Side-chain replacements in a minibinder against a DUF4142 domain-containing protein

The target is a DUF4142 domain-containing protein from a Chitinophagaceae bacterium.

Target sequence: MKKIVLICTLAILSLNSFSQTCEEREEKLLATIGGVSGTMLYNTYVLIDVAKDAFVKKIYETEKVTQLMNSQKGMFDFLIKSFEDNLKEKVFSKENDKNFIESIAESIKGLKNQAVLLLKITEDNSASNTEAYTKQKEKNWTAISTLLGIAEE

Starting binder sequence: SIEEFRNAISDFLQDGIEKLKDYLGLNPDPDESFDKLDKDDLEELIEFYKDQIADVIDFFEEHKDELGPGASFFLSFFSSIYFFLSS

Predicted starting complex, target first:
């Protein structure tokens, strides 16, 4: 039941599914999905990095960071599955719209990996683990900022 | 309406990004890293960010009819973040 609610959440953003594949309606629904997803991607990216710095500066302890990252990973897993199920079930009139949804799912996977790498820092705060985290963080910002249309010069 | 919500969320997201950039004094992006902040400044950033998450929650509550049954997932998502930042 809860997995069905999660899948229905993303499908409900495209509510007028009266078998219509009207290009204009599809475009507006995809823009709405993009806006909601963009809000989630941006705020989660910031959350993970704030948690990393709070850990390093001893504002947060290992238990607090671990609880947050495991909760975020669980939510990411549900979202990834929801987007991938929609990619299999939906017929897109434009290839760019399919690529857009795929990019959102890939960005969520990147954030999940950033959370995993933060967990590794909490277990061993080494230069190697910090470098791996930083590389993933930079990749994620590039992907998210491109999706949001705010890429840096 | 869906169109009104789409425009509102786009404006809300852009405004939130600009507020964070202004708070940090950064012109381009959060990639400038929070690790340059001392502990006191980072604690202030955490409080600022907690308030931003509260605004996200309020925004999604105002628009829960547009989100439909999905509203509970997004509200739960951001509420868990808010609770974490408040503990």
């Amino acid at each position: 039941m809860k997995k069905i609610v999660l899948i229905c959440t993303l499908a409900i953003l495209s509510l007028n599914s009266f078998s219509q594949t009207c290009e204009e309606r599809e475009e507006k629904l995809l823009a709405t999905i993009g806006g909601v997803s963009g809000t989630m991607l941006y705020n989660t990216y910031v959350l993970i990095d704030v948690a990393k710095d709070a850990f390093v500066k001893k504002i947060y302890e290992t238990e607090k960071v671990t609880q947050l990252m495991n909760s975020q990973k669980g939510m990411f897993d549900f979202l990834i599955k929801s987007f991938e199920d929609n990619l299999k079930e939906k017929v897109f009139s434009k290839e760019n719209d399919k690529n857009f949804i795929e990019s959102i799912a890939e960005s969520i996977k990147g954030l999940k990996n950033q959370a995993v790498l933060l967990l590794k820092i909490t277990e061993d705060n080494s230069a190697s683990n910090t470098e791996a985290y930083t590389k993933q963080k930079e990749k994620n910002w590039t992907a998210i900022s491109t999706l949001l249309g705010i890429a840096e010069e | 309406s869906i169109e009104e919500f789409r425009n509102a969320i786009s404006d809300f997201l852009q405004d939130g990004i600009e507020k964070l950039k202004d708070y940090l004094g950064l012109n381009p992006d959060p990639d400038e890293s929070f690790d340059k902040l001392d502990k006191d400044d980072l604690e202030e950033l955490i409080e600022f960010y907690k308030d931003q998450i509260a605004d996200v929650i309020d925004f999604f509550e105002e628009h829960k009819d547009e989100l439909g049954p999905g509203a509970s997932f997004f509200l739960s998502f951001f509420s868990s973040i808010y609770f974490f930042l408040s503990s």

All structures and outcomes here are computed predictions, and none has been tested experimentally.

Round 1 introduces Ile17Phe + Pro30Leu + Asp31Glu + Asp38Tyr into the binder, and predicted affinity falls sharply. In the starting design, Ile17 rests against target Tyr42 and Ile150, Pro30 and Asp31 lie against target Trp141, and Asp38 grazes target Lys57. The variant cannot be placed reliably, so its contacts are unknown. Every new side chain is larger, which suggests crowding, and the starting design remains the running best.

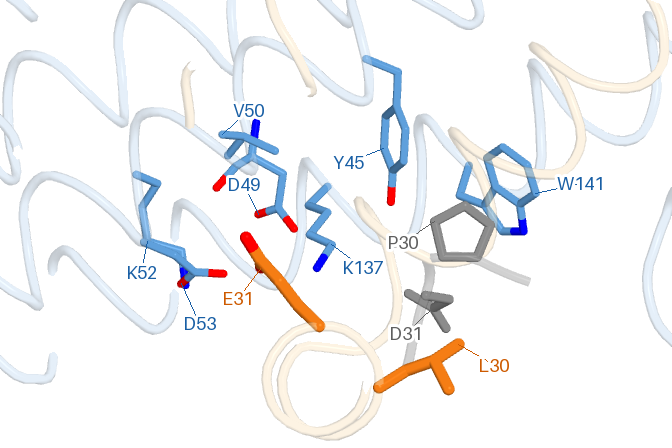
Pro30Leu + Asp31Glu laid onto the earlier pose near target Tyr45, Lys137 and Trp141, with old side chains gray, new ones orange and target residues blue. Throughout, dashed lines are the polar contacts of just the one model drawn; the text goes by what most predictions agree on, which may be fewer bonds.

In round 2, Leu13Val + Ile17Lys + Tyr49Asp + Phe60Gln is strongly disfavored by the calculation. Originally, binder Leu13 and Ile17 share target Tyr42, Tyr49 covers target Val46 and Leu47, and Phe60 meets target Thr39. No dependable binding mode emerges for the variant. Burying charged or polar groups against this largely nonpolar surface is probably costly.

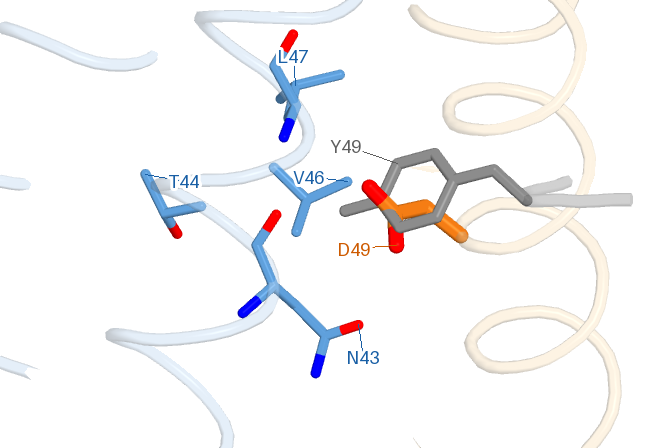
Tyr49Asp laid onto the earlier pose, beside target Asn43, Val46 and Leu47.

Round 3 tests Asp35Gln + Lys39Arg + Phe73Met + Phe77Met, which is predicted to bind worse. The methionines keep the rings' contacts with target Met40, Met75 and Leu79, and Arg39 adds hydrogen bonds to the target backbone at Lys57 and Lys58. However, binder position 35 loses its backbone hydrogen bond to target Asp53, Pro30 leaves target Trp141, and Phe34 leaves target Asp49 and Val50. These losses may outweigh the gains, and the set is dropped.

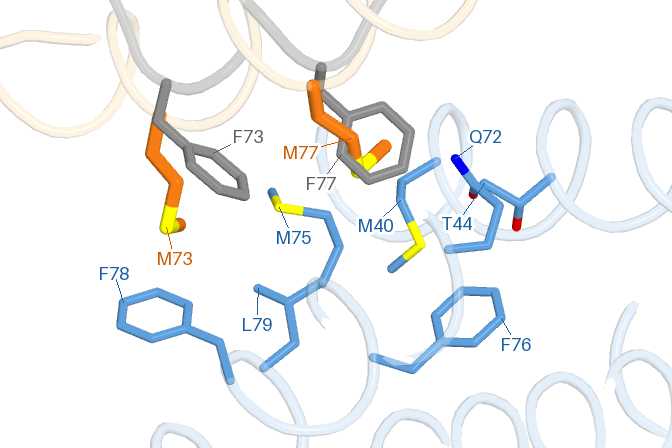
Phe77Met + Phe73Met with target Met40, Met75, Phe78 and Leu79.

With Arg6Asp + Asp31Gly + Tyr49Leu in round 4, predicted affinity rises, and this variant becomes the running best. Asp6 adds a hydrogen bond to target Thr32, while Gly31 trades contact with target Trp141 for a backbone hydrogen bond to target Lys137. In the binder's third helix, Leu49 gives up tyrosine's hydrogen bond to the target Asn43 backbone but reaches target Val50 as well as Val46 and Leu47. Leucine plausibly suits this aliphatic patch, although its share of the gain is not isolated.

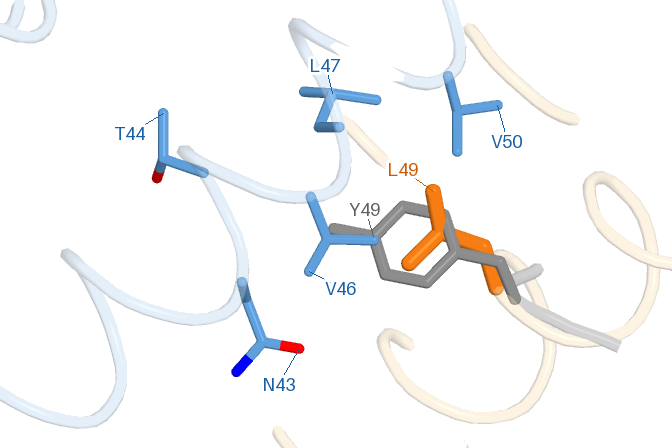
Tyr49Leu with target Asn43, Val46, Leu47 and Val50.

The round 5 variant, Pro30Gln + Leu37Phe + Glu43Asp, is expected to be a much weaker binder. In the running best, Pro30 touches target Tyr42 and Trp141, Leu37 brushes target Lys57 from a loop, and Glu43 leans on target Ile59. The new complex is too uncertain to interpret. Removing proline from its aromatic neighbors is one possible cause, but the other replacements could matter as much.

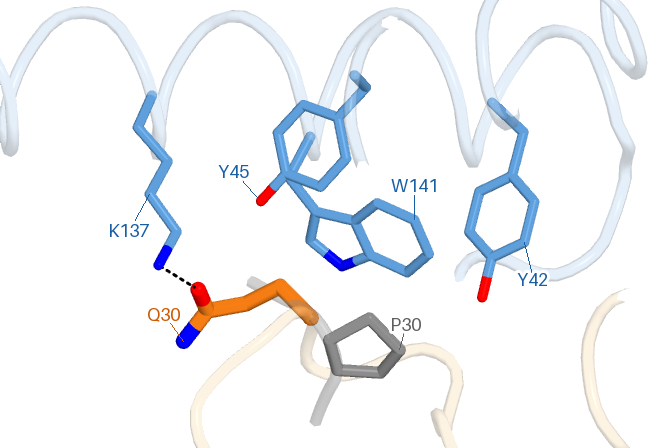
Pro30Gln near target Tyr42, Tyr45, Lys137 and Trp141.

Round 6 makes Pro30Asn alone, and predicted affinity is essentially unchanged. Asn30, in the binder's second helix, keeps neither aromatic contact, while the backbones of binder Glu32 and Asp35 gain hydrogen bonds to target Lys137 and Asp53, respectively. The proline is retained but appears dispensable, so its loss alone is unlikely to explain rounds 1 and 5.

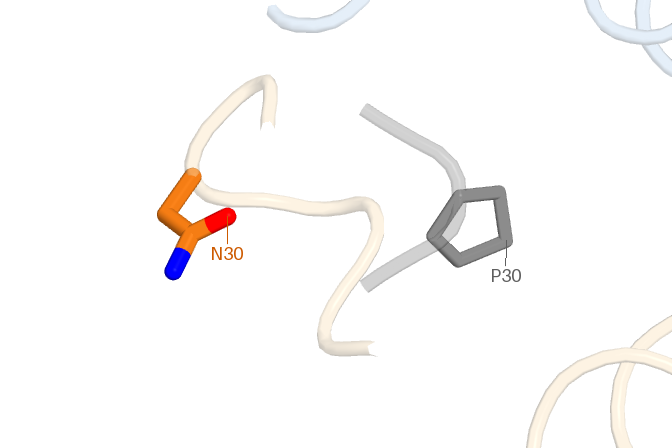
Pro30Asn with the old binder laid onto the new pose and no target residue close enough to draw.

In round 7, Ile9Val + Phe34Tyr + Phe60Met + Ile81Arg is computed to be highly unfavorable. Beforehand, Ile9 and Phe60 both meet target Val36, Phe34 lies over target Asp49 and Val50, and Ile81 touches target Leu47 and Gln72. The variant has no trustworthy placement. Thinner packing around target Val36 and a charge beside target Leu47 are plausible liabilities.

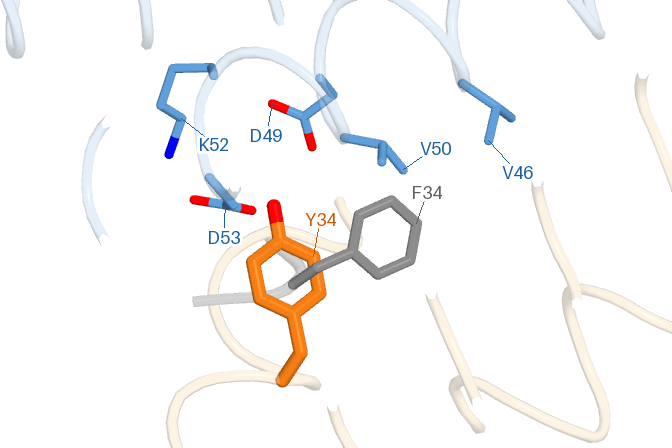
Phe34Tyr laid onto the earlier pose, near target Asp49, Val50 and Asp53.

Ile2Leu, in round 8, is predicted to bind about as well as the running best. Either isomer sits against target Lys28 from the start of the binder's first helix, consistent with their similar size and chemistry. Binder Phe77 picks up target Thr44 without evident benefit, and the replacement is not adopted.

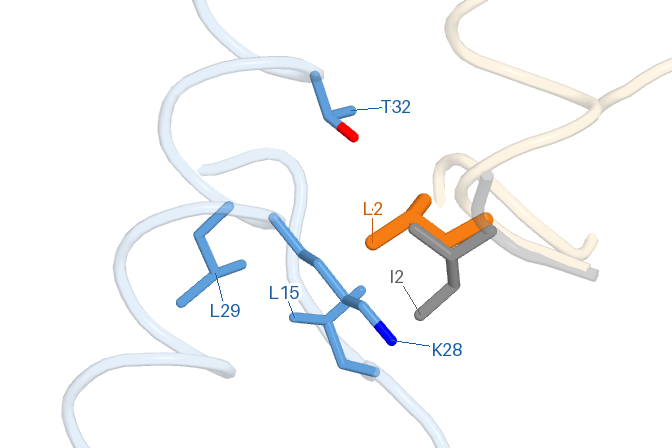
Ile2Leu with target Lys28, Leu29 and Thr32.

Round 9 combines Ile2Arg + Leu13Val + Phe73Ala, and predicted affinity falls. Arg2 still touches target Lys28, but the shorter Val13 loses target Gly38 and Tyr42 while keeping Thr39 and Leu148. Ala73 loses all of the ring's steady contacts, including target Phe78 and Leu79. Reduced nonpolar burial is a likely cause, and placing arginine beside a target lysine may add to it.

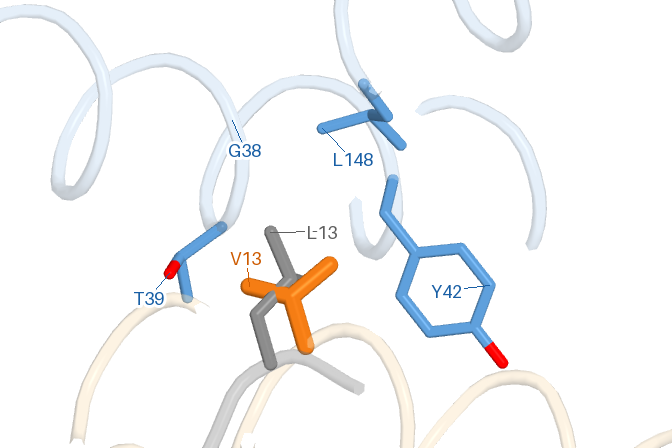
Leu13Val with target Gly38, Thr39, Tyr42 and Leu148.

For round 10, Gly16Gln + Gly31Asp + Glu43Asp + Phe78Leu is predicted to bind far worse. The replacements disturb Gly31, whose backbone bonds to target Lys137, shorten the side chain facing target Ile59, and remove a ring from target Thr39 and Met40. They also add bulk at binder position 16, close to target Tyr42. Without a reliable model of the complex, the cause remains open.

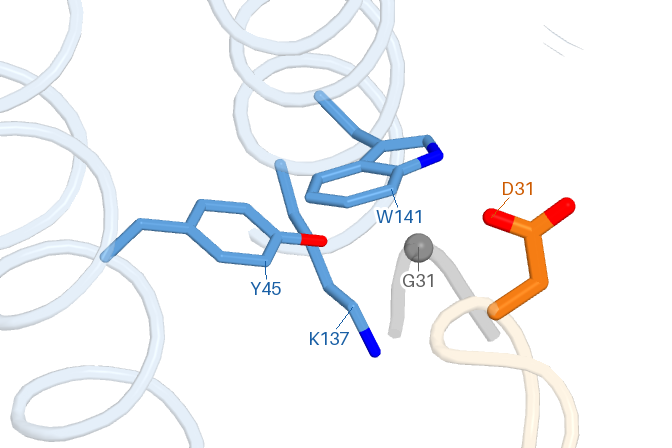
Gly31Asp near target Tyr45, Lys137 and Trp141.

Round 11 applies Lys39Arg + Ile46Val + Leu49Asp + Leu85Phe, and predicted affinity falls steeply. Binder Ile46, Leu49 and Leu85 together cover a hydrophobic stretch that includes target Val46, Leu47 and Val50, while Lys39 adjoins target Ile59. How the variant would sit is unresolved. As in round 2, aspartate at binder position 49 would face aliphatic side chains, which may be costly, though neither round tests it alone.

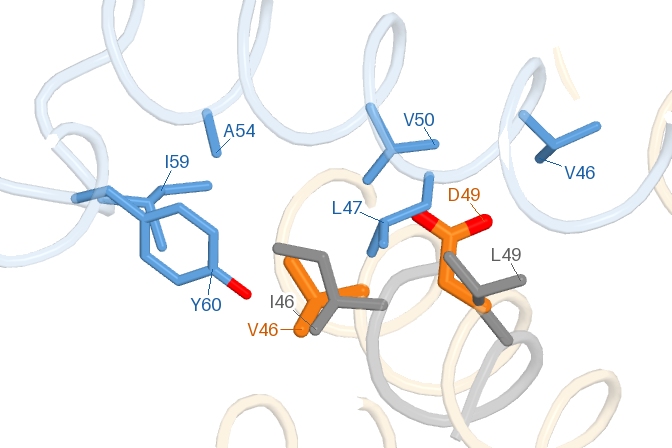
Leu49Asp + Ile46Val laid onto the earlier pose, with target Val46, Leu47, Val50, Ile59 and Tyr60.

In round 12, Phe34Ile is favored by the calculation and joins the running best. Ile34, in the second helix, keeps target Asp49 and Val50 and adds Asp53. Nearby, binder Asp29 gains a hydrogen bond to target Tyr45, and binder Pro30 settles against the same ring. Target Tyr42 exchanges binder Leu13 for Leu20. The more compact side chain may let this segment seat more closely.

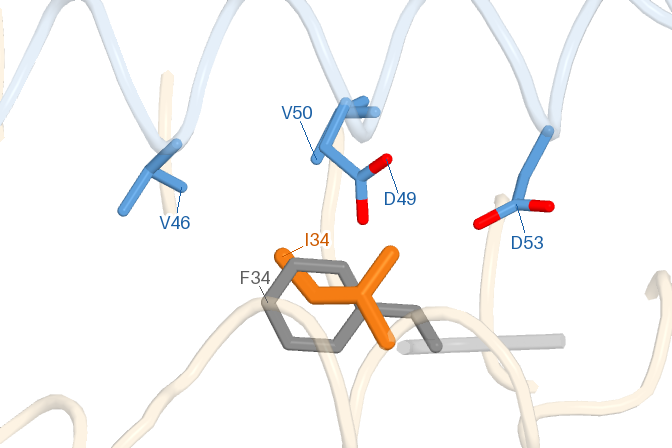
Phe34Ile with target Val46, Asp49, Val50 and Asp53.

Ala54Lys in round 13 leaves predicted affinity about level. Neither side chain makes lasting contact with the target from this position in the third helix, so the new charge presumably has no partner. Ala54 stays.

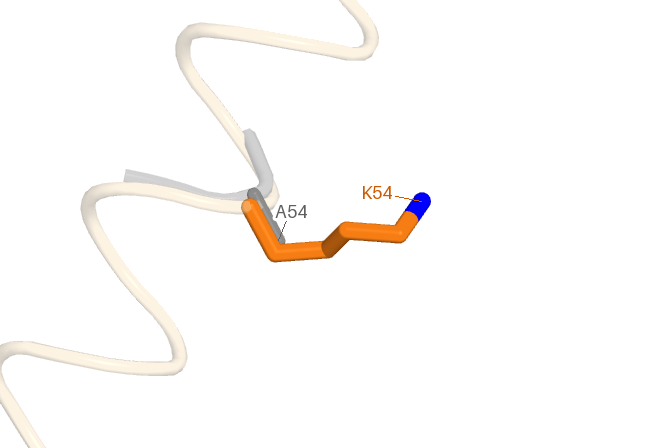
Ala54Lys, with no target residue near enough to be shown.

Round 14 tests Ile34Phe + Leu37Val + Gln52Leu + Pro69Gly, which is expected to give a far weaker binder. Phe34 loses target Asp53, and binder Asp29 loses both its hydrogen bond to target Tyr45 and its contact with target Trp141. Gly69 no longer reaches target Ile7, whereas Val37 and Leu52 contact the target much as their predecessors do. Reversing round 12 probably accounts for part of the decline.

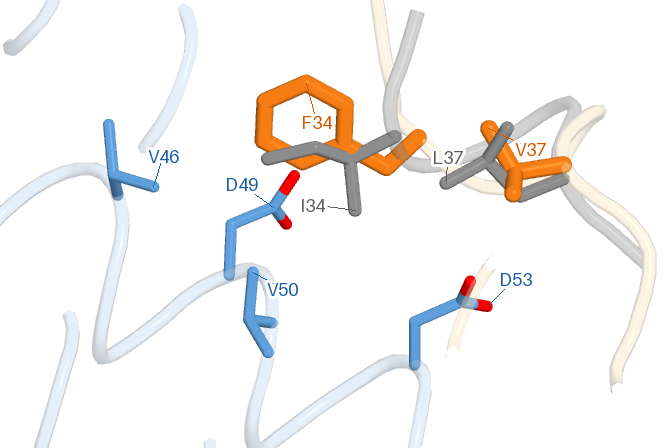
Ile34Phe + Leu37Val with target Val46, Asp49, Val50 and Asp53.

In round 15, Asp6Ala + Gly16Asn + Lys39Asp + Val56Ile is computed to be favorable, and the whole set is carried forward. Asn16 forms a hydrogen bond to target Asn43 where glycine has no steady contact, and Ile56 extends from target Thr39 to that same asparagine. Asp39 exchanges contact with target Ile59 for a salt bridge to target Lys57. Together these gains seem to outweigh the hydrogen bonds to target Thr32 that Ala6 gives up.

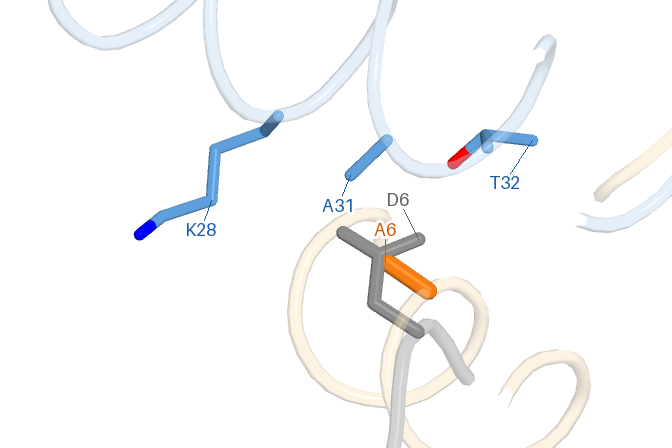
Asp6Ala with target Lys28, Ala31 and Thr32.

Round 16 brings Ile2Leu + Leu20Ile + Leu45Phe + Ser80Glu, which is predicted to bind better and becomes the running best. Phe45 spans target Val46 as well as Val50, while Ile20 releases target Val46 and keeps Tyr42. In the fourth helix, where serine hardly reaches the target, Glu80 lies along target Leu68 and hydrogen-bonds to target Ser71. Leu2 adds target Leu29, but given its neutral result in round 8, the longer reach at binder positions 45 and 80 is a likelier explanation.

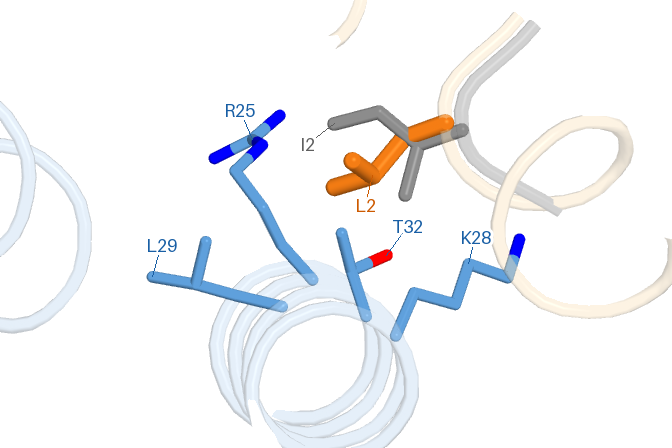
Ile2Leu with target Arg25, Lys28, Leu29 and Thr32.

Glu43Ala, in round 17, is computed to be roughly neutral and is not kept. Ala43 loses contact with target Ile59, and the salt bridge between binder Asp39 and target Lys57 also disappears. Neither interaction appears essential, which cautions against crediting round 15 to that bridge alone.

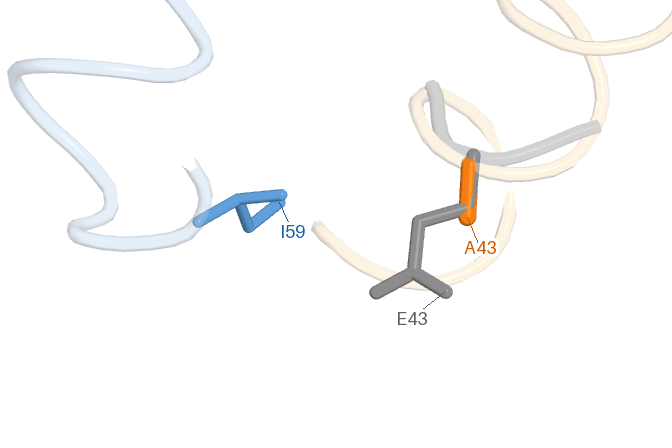
Glu43Ala beside target Ile59.

With Phe77Trp in round 18, predicted affinity holds about steady. Trp77 keeps target Met40, Gln72, Met75 and Phe76, and adds contact with target Leu79 and a hydrogen bond to target Gln72. The salt bridge from binder Asp39 is again lost. The site seems to accommodate a larger ring without net benefit, and Phe77 is retained.

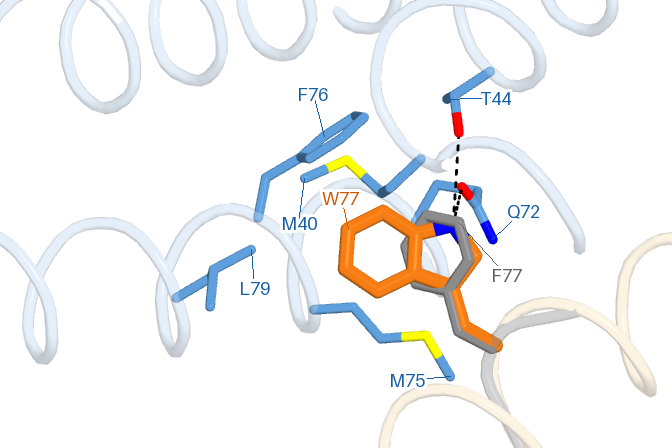
Phe77Trp with target Met40, Gln72, Met75, Phe76 and Leu79.

The best design overall comes from round 16 and is expected to be a much stronger binder than the starting design, with a confidently predicted interface. It carries Ile2Leu + Arg6Ala + Gly16Asn + Leu20Ile + Asp31Gly + Phe34Ile + Lys39Asp + Leu45Phe + Tyr49Leu + Val56Ile + Ser80Glu.

Final binder sequence: SLEEFANAISDFLQDNIEKIKDYLGLNPDPGESIDKLDDDDLEEFIEFLKDQIADIIDFFEEHKDELGPGASFFLSFFSEIYFFLSS

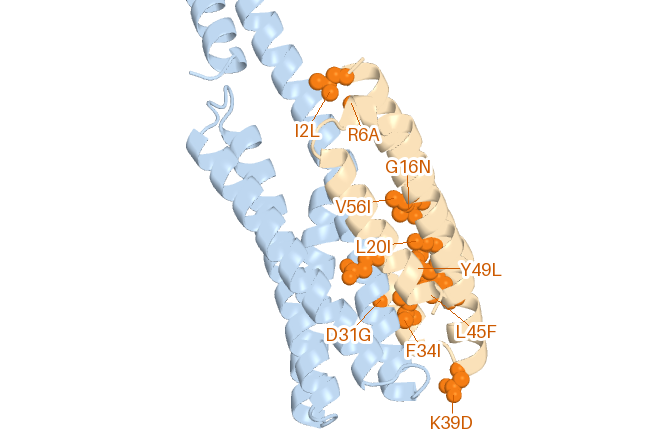
The whole final complex, with the target pale blue, the binder pale orange and side chains that differ from the start as orange spheres.

Against this target, the predictions favor a broad hydrophobic face. Binder Ile9, Leu13, Ile17 and Ile20 follow the target helix from Gly35 to Tyr42, and binder Ile34, Phe45, Ile46 and Leu49 cover target Val46 and Val50. Isoleucine over phenylalanine at position 34 is the only gain isolated by a single replacement. Large aromatic side chains at binder positions 73, 74, 77 and 78 cover the region around target Met40 and Met75, with tryptophan tolerated at 77, while binder Ile81, Phe84 and Leu85 surround target Leu47.

The favored designs also supply polar partners: Asn16 for target Asn43, Asp29 for target Tyr45, the Gly31 backbone for target Lys137, Asp39 for target Lys57 and Glu80 for target Ser71, although their individual value is unproven. Binder positions 2, 30, 43 and 54 each tolerate the replacement tested alone there. The calculation disfavors combinations that put charges into the nonpolar face at binder positions 17, 49 or 81, shorten Ile9, Leu13 or Ile46, or remove the rings at 60, 73 or 78.